Side-chain substitutions in a nanobody against an archaeal YcfA family protein

The target was a YcfA family protein from Archaea: MWTALSKIPLLSALKVIKTLSAFGYEPIRRTGSHIHLLHPETKRLVTVQNHPGIAIGTLISILIQADIERKDFLSHLK

The starting nanobody, numbered sequentially along its chain, was: DVQLVESGGGLVQPGGSLRLSCAASGRTDDLFLMGWFRQAPGKEREFIGAINLILGRTYYAVSEKGRFTISRDNSKNTLYLQMNSLRPEDTAVYYCAAALERRLDNIARSFDYWGQGTLVTVSS

Backbone model:
């Protein structure tokens, strides 16, 4: 079954990263096409591949790594 | 394996403006931060500010009061420092610096690569 995430257009990596900063994630390093973000309080590490259209399954995986509920993420998209 | 070359230093009158440039070359693909420091005679090296090369977010030292602006040219791997309303106490050697990773505890300690410096003298 698809979630509300499947109803939006694919997001760029930069849009995903910008939205993650509303949840406290800070980009700290780049390795090739991978951008690494760290939450300074929880110490969670999240990696986002720099891609113009992040597949929905990849986005779901990113949100699981970040401990972010899908509806909360969607409410911060601008 | 990363070279940083500053330019644009010189003599300027109080109240004047000056724009410094820093060109990065070599293995620049994984650079994450670039920034500016300065060292006045007899003083410790002082952090001015930095820019995140991914999002373009800038970070300024708390003591900086809005007279300096950091920017970059993505197409040329070039960092800029625009300095306005210059004062004699701004006289220093200005250094460009770069880093692969940002330290969250102290951004000023992130930097591994350094330029040779460019002298800025603010005097009548």
């Amino acid at each position: 079954m698809w979630t509300a995430l499947s109803k939006i257009p694919l997001l760029s990596a930069l849009k995903v990263i910008k939205t993650l900063s509303a949840f406290g994630y800070e980009p700290i390093r780049r390795t090739g096409s991978h951008i690494h973000l760290l939450h300074p309080e929880t110490k969670r590490l999240v990696t986002v591949q720099n891609h113009p259209g992040i597949a929905i399954g990849t986005l779901i995986s990113i949100l699981i790594q970040a401990d972010i509920e899908r509806k909360d993420f969607l409410s911060h998209l601008k | 394996d990363v070279q940083l070359v500053e330019s644009g230093g010189g003599l300027v009158q109080p109240g004047g403006s000056l724009r410094l440039s820093c060109a990065a070359s070599g293995r620049t693909d994984d650079l994450f931060l670039m920034g500016w420091f300065r060292q006045a005679p007899g003083k410790e090296r002082e952090f001015i500010g930095a820019i995140n090369l991914i999002l373009g977010r800038t970070y300024y030292a708390v003591s900086e009061k809005g007279r300096f602006t950091i920017s970059r040219d993505n197409s040329k791997n070039t960092l800029y420092l625009q300095m306005n309303s210059l004062r004699p106490e701004d006289t220093a050697v200005y250094y460009c610096a770069a880093a692969l990773e940002r330290r969250l505890d102290n951004i000023a300690r992130s930097f591994d690569y350094w330029g040779q410096g460019t002298l800025v003298t603010v005097s009548s």

All structures here were computed rather than measured, so every effect on binding is a prediction.

The first step changed nanobody phenylalanine 32 to glutamate and asparagine 52 to valine. Phe32, in CDR1, lay against target strand residues Pro27, Ile28 and Arg29; Asn52, in CDR2, grazed Pro27. According to the model, the pair decreased binding relative to the reference, the best design so far and initially the starting sequence. No reliable pose emerged, though a charge may have suited the packed position poorly.

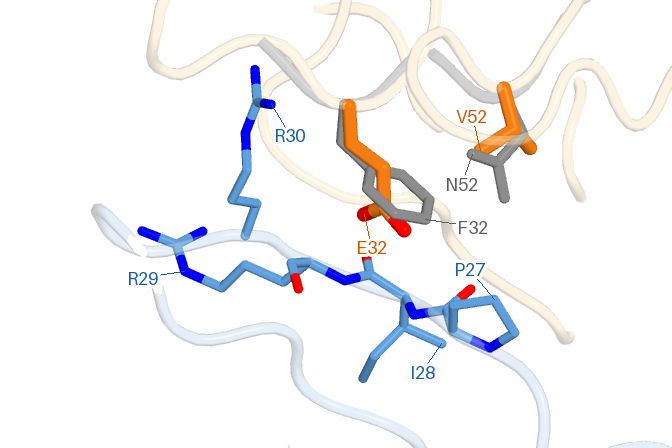
Phenylalanine 32 to glutamate and asparagine 52 to valine are overlaid on the earlier pose, with old side chains gray, new ones orange and target Pro27 to Arg30 blue. In every panel, a dashed line is a polar contact in that particular model; some don't hold up in repeat predictions, and the text doesn't count them.

Next, aspartate 30 went to serine and arginine 102 to phenylalanine. Asp30 hydrogen-bonded to the backbone of target Gly32, while Arg102, in CDR3, made a salt bridge with target Glu26 and a backbone hydrogen bond with Ile28. The combination was a predicted loss for binding. Its pose was uncertain, and neither substitution could be singled out.

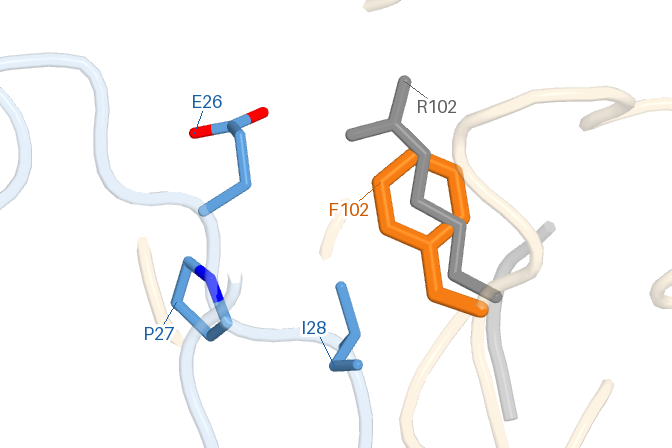
Arginine 102 to phenylalanine is shown with target Glu26, Pro27 and Ile28.

Changing leucine 104 to proline altered a CDR3 residue resting on target Ile28, Leu38 and Pro40. The variant was predicted to bind less strongly than the reference. Its contacts were unresolved, but proline may have constrained the loop and offered less packing surface.

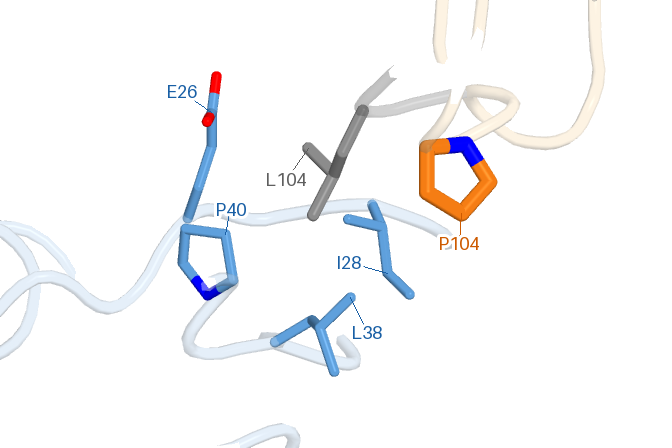
Leucine 104 to proline is shown with target Ile28, Leu38 and Pro40.

Leucine 31 to isoleucine was paired with leucine 55 to arginine. The Leu31 backbone hydrogen-bonded to target Arg30, and Leu55, in CDR2, touched target helix residue Ile17. The computed effect on binding was negative. Without a dependable pose, a mismatch between charged arginine and this nonpolar patch remained only a possibility.

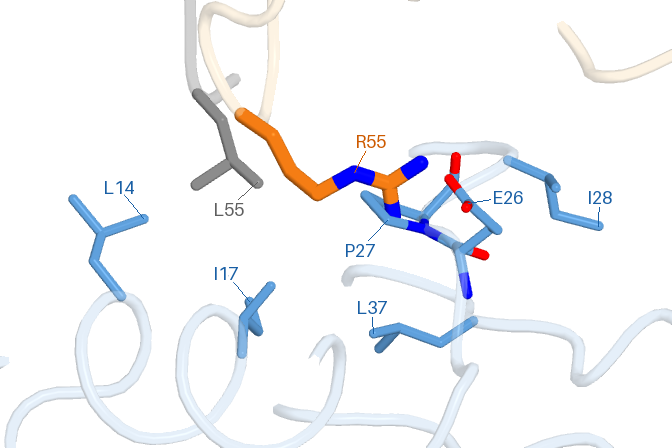
Leucine 55 to arginine is overlaid on the earlier pose near target Leu14, Ile17 and Pro27.

The next step changed isoleucine 54 to tyrosine and leucine 104 to valine. Ile54, in CDR2, contacted target Arg30, and Leu104 covered target Ile28, Leu38 and Pro40. In the model, the pair left binding about the same. Tyr54 met target Arg30, Ile35 and Asn50, hydrogen-bonding to the last, while Val104 kept only Pro40, so gains may have offset losses.

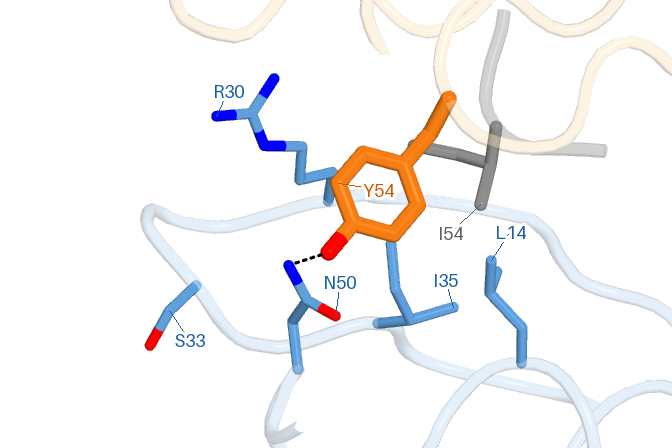
Isoleucine 54 to tyrosine is shown with target Arg30, Ile35 and Asn50.

Arginine 102 to lysine and leucine 104 to isoleucine altered the CDR3 residues facing target Glu26, Ile28, Leu38 and Pro40. Together they were a predicted loss for binding, and no trustworthy pose resulted. Since charge and hydrophobicity were conserved, side-chain shape may have mattered.

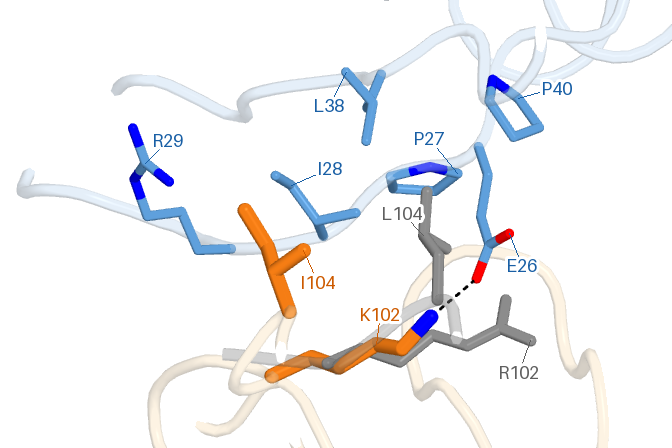
Arginine 102 to lysine and leucine 104 to isoleucine appear with target Glu26, Ile28, Leu38 and Pro40.

Aspartate 29, whose backbone hydrogen-bonded to target Arg30, was changed to glutamate. This CDR1 variant was expected to bind about as strongly as the reference. The bond persisted, presumably because it did not involve the nanobody's side chain.

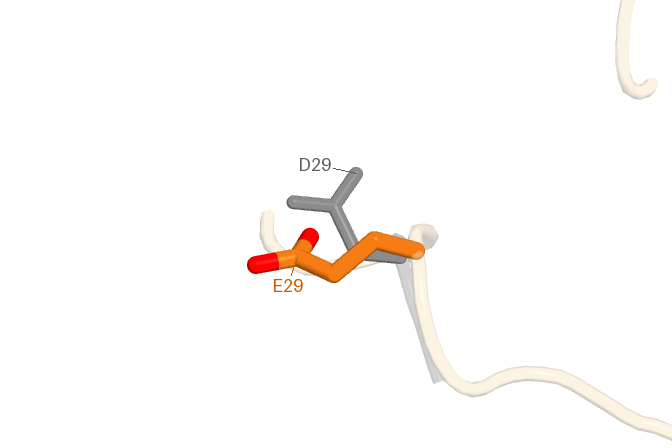
Aspartate 29 to glutamate is shown with no target residue close enough to draw.

Aspartate 30 to tyrosine replaced the side chain bonded to the backbone of target Gly32. The predicted effect on binding was negative. The variant could not be placed reliably; perhaps the ring was too bulky so near the target's main chain.

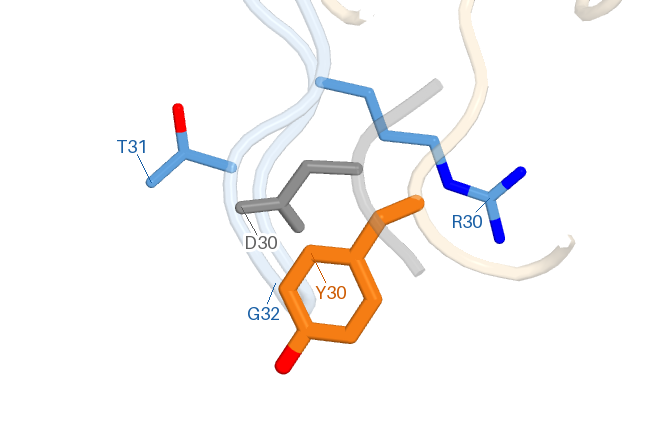
Aspartate 30 to tyrosine is shown with target Arg30, Thr31 and Gly32.

Phenylalanine 32, lying on target Pro27, Ile28 and Arg29, was then changed to isoleucine. According to the model, this increased binding, and the variant became the reference. Ile32 kept those contacts, while nanobody Ile54 gained target Ile17 and Pro27, and nanobody Leu55 gained target Lys18. The smaller side chain probably let CDR2 settle closer to the helix.

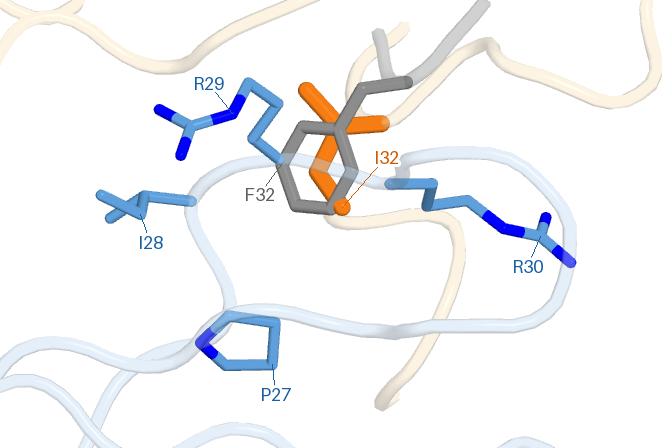
Phenylalanine 32 to isoleucine is shown with target Pro27 to Arg30.

Glutamate 101, a CDR3 residue leaning on target Arg29, went to asparagine. The substitution was predicted to be binding-neutral. Asn101 both contacted and hydrogen-bonded to Arg29, suggesting that a negative charge was dispensable.

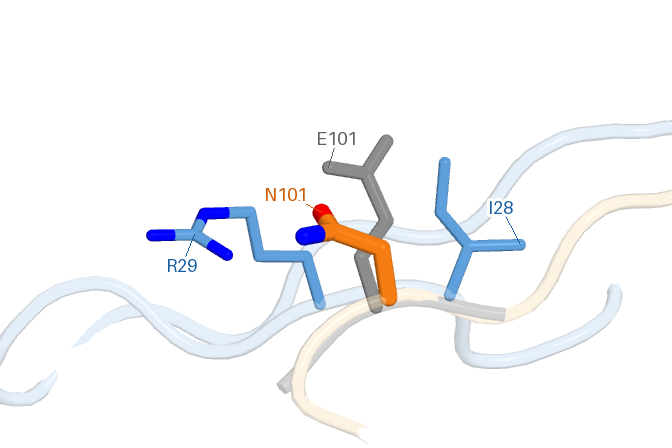
Glutamate 101 to asparagine is shown with target Ile28 and Arg29.

Arginine 57 to tyrosine altered a CDR2 residue with no persistent target contact in this reference. The variant was computed to bind about as strongly as the reference. Tyr57 only brushed target Ser21, so apparently little was lost or gained.

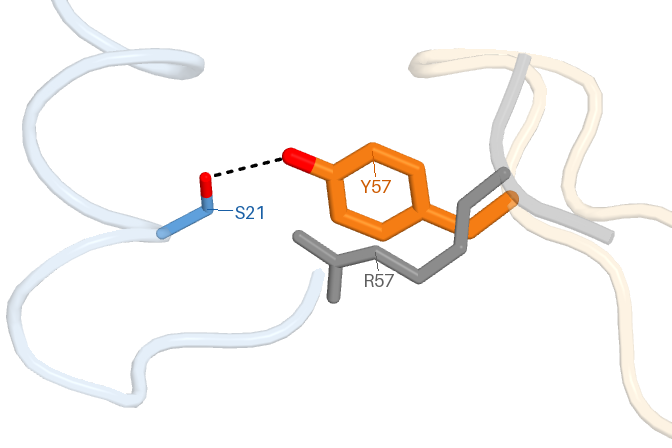
Arginine 57 to tyrosine is shown with target Ser21.

Glutamate 101, still against target Arg29, was next changed to alanine. The modelled effect on binding was neutral. Even Ala101 touched Arg29, which implied that the base of the side chain sufficed.

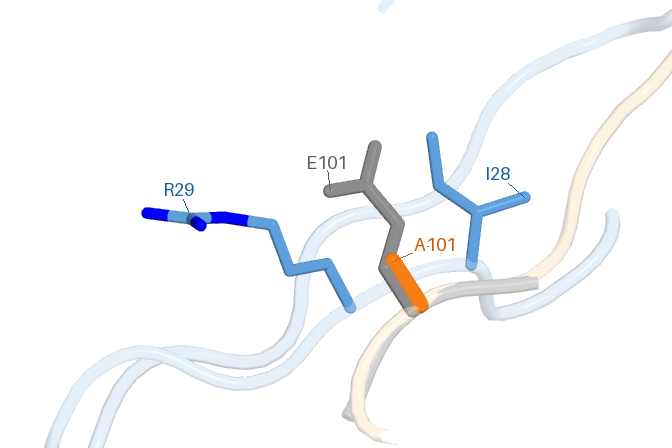
Glutamate 101 to alanine is shown with target Ile28 and Arg29.

Aspartate 30 to threonine came with asparagine 52 to serine. Asp30 by now only skimmed target Arg30 and Gly32, and Asn52 hydrogen-bonded to the backbone of target Pro27. In the model, the pair increased binding, and both were carried forward. Neither new residue held a lasting target contact, so the contacts did not explain the gain.

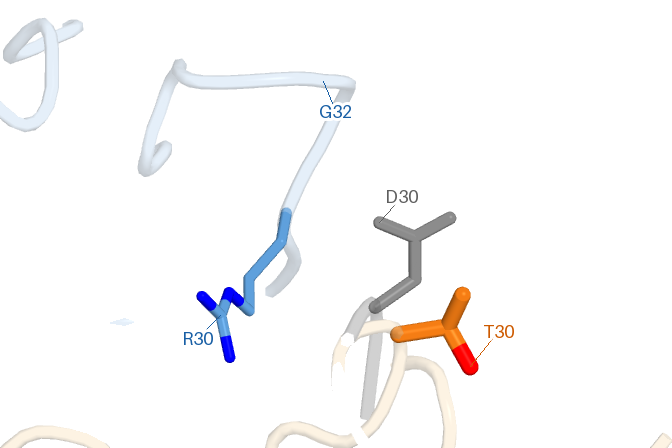
Aspartate 30 to threonine is shown with target Arg30 and Gly32.

The following step returned serine 52 to asparagine and changed arginine 102 to isoleucine. Ser52 had no stable partner; Arg102 formed a salt bridge with target Glu26 and met Ile28 through packing and a backbone hydrogen bond. The pair was a predicted gain for binding and gave the new reference. Asn52 hydrogen-bonded to target Glu26 and the Pro27 backbone, Ile102 kept both Ile28 interactions, and nanobody Arg57 shifted from target Ser21 to Glu26. These new partners for Glu26 may have compensated for the lost bridge.

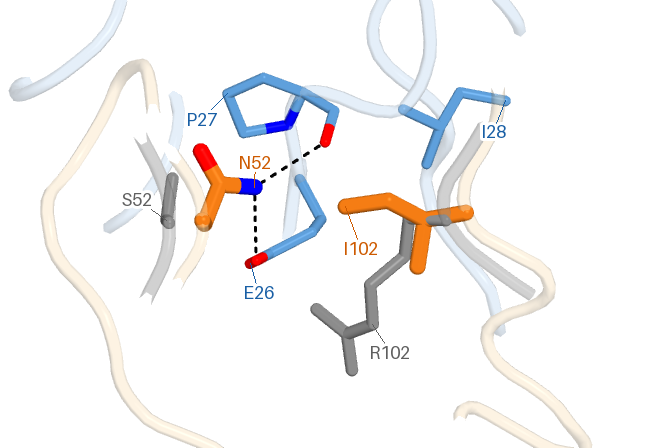
Arginine 102 to isoleucine and serine 52 to asparagine appear with target Glu26, Pro27 and Ile28.

Isoleucine 54 to valine accompanied leucine 104 to tyrosine. Ile54 sat among target Ile17, Pro27, Arg30 and Ile35, and Leu104 against target Glu26, Ile28 and Pro40. The variant was predicted to bind less strongly than the reference. Val54 lost Arg30, Tyr104 traded Glu26 and Ile28 for target Leu38 and a hydrogen bond to Lys43, and nanobody Arg57 stopped packing against Glu26. Poorer coverage of the strand was a plausible cause.

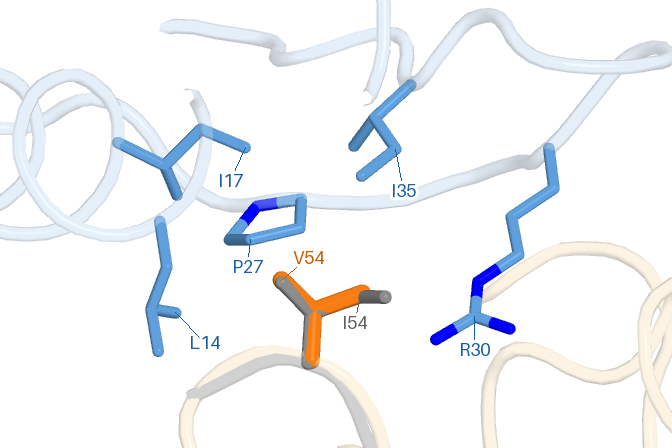
Isoleucine 54 to valine is shown with target Ile17, Pro27, Arg30 and Ile35.

Isoleucine 32, spanning target Pro27 to Arg30, was shortened to valine. The computed effect on binding was neutral. Val32 gave up only Pro27, so a smaller branched side chain seemed adequate.

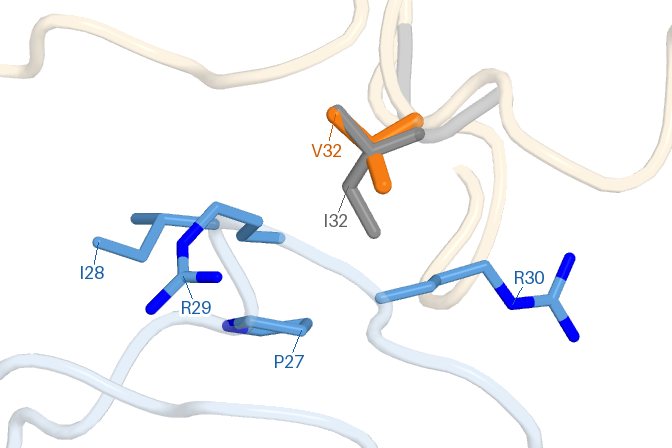
Isoleucine 32 to valine is shown with target Pro27 to Arg30.

Leucine 55 to asparagine was combined with arginine 57 to tyrosine. Leu55 touched target Ile17, Lys18 and Pro27, and Arg57 now formed a salt bridge with target Glu26. According to the model, the pair decreased binding. Asn55 retained only Pro27, and Tyr57 had no consistent contact. Lost helix packing, a lost salt bridge or both could have been responsible; the earlier neutral Tyr57 substitution had removed no such bridge.

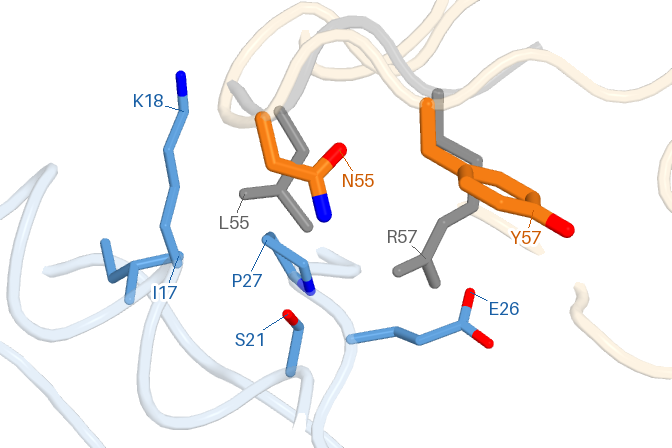
Leucine 55 to asparagine and arginine 57 to tyrosine appear with target Ile17, Lys18, Glu26 and Pro27.

Threonine 30 then went to aspartate and asparagine 52 to glutamate. Thr30 grazed target Arg30, while Asn52 hydrogen-bonded to target Glu26 and Pro27. The pair was binding-neutral in the prediction. Asp30 regained its bond to target Gly32, perhaps offsetting the bonds lost by Glu52, which simply rested on Pro27, and reduced packing at nanobody positions 32 and 104.

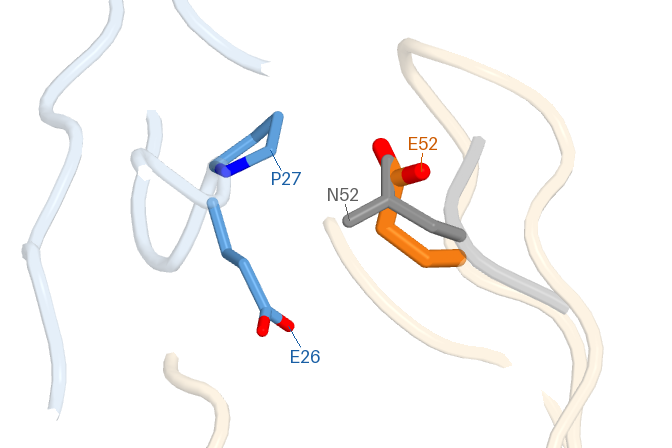
Asparagine 52 to glutamate is shown with target Glu26 and Pro27.

Isoleucine 32 to methionine was paired with leucine 55 to phenylalanine. Ile32 covered target Pro27 to Arg30, and Leu55 met target Ile17, Lys18 and Pro27. The variant was predicted to bind far less strongly than the reference. Both positions kept their partners and Phe55 added target Ser21, so the contacts did not account for the drop, although crowding was conceivable.

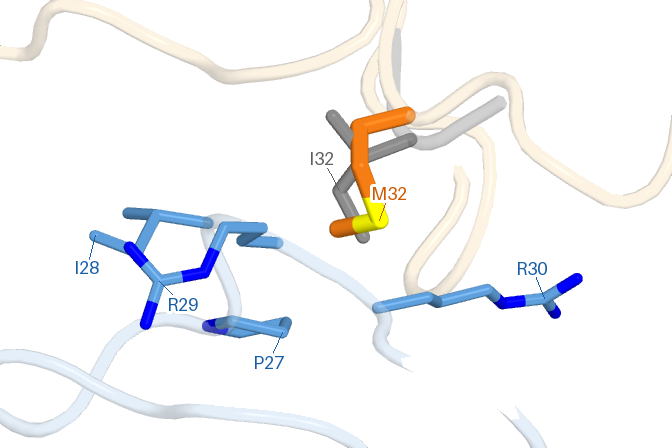
Isoleucine 32 to methionine is shown with target Pro27 to Arg30.

The best design in the series differed from the start by Thr30, Ile32 and Ile102, had a confidently modelled interface, and was predicted to bind far better: DVQLVESGGGLVQPGGSLRLSCAASGRTDTLILMGWFRQAPGKEREFIGAINLILGRTYYAVSEKGRFTISRDNSKNTLYLQMNSLRPEDTAVYYCAAALEIRLDNIARSFDYWGQGTLVTVSS

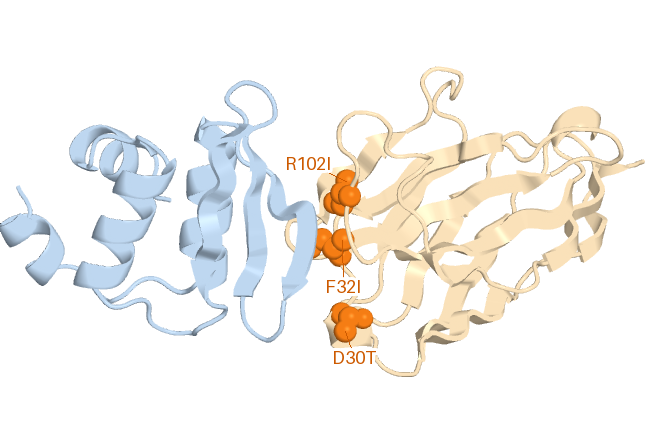
The final complex is shown with the target pale blue, the nanobody pale orange and side chains differing from the start as orange spheres.

Overall, the predictions favored a nanobody that covered the target strand from Glu26 to Arg30 with branched nonpolar side chains: isoleucine or valine at position 32, isoleucine at 102 alongside Asn52, and leucine at 104. Nanobody Ile54 and Leu55 extended this packing to the target helix around Ile17. Backbone hydrogen bonds from nanobody positions 29 and 102 held the strand, while the polar side chains of nanobody Asn52, Arg57 and Tyr59 engaged target Glu26. Positions 29 and 101 tolerated the substitutions tried.

The predictions disfavored tyrosine at nanobody position 30 and proline at 104. On evidence from paired substitutions only, they also argued against a charge at 32, a polar or charged residue at 55, and above all methionine at 32 together with phenylalanine at 55.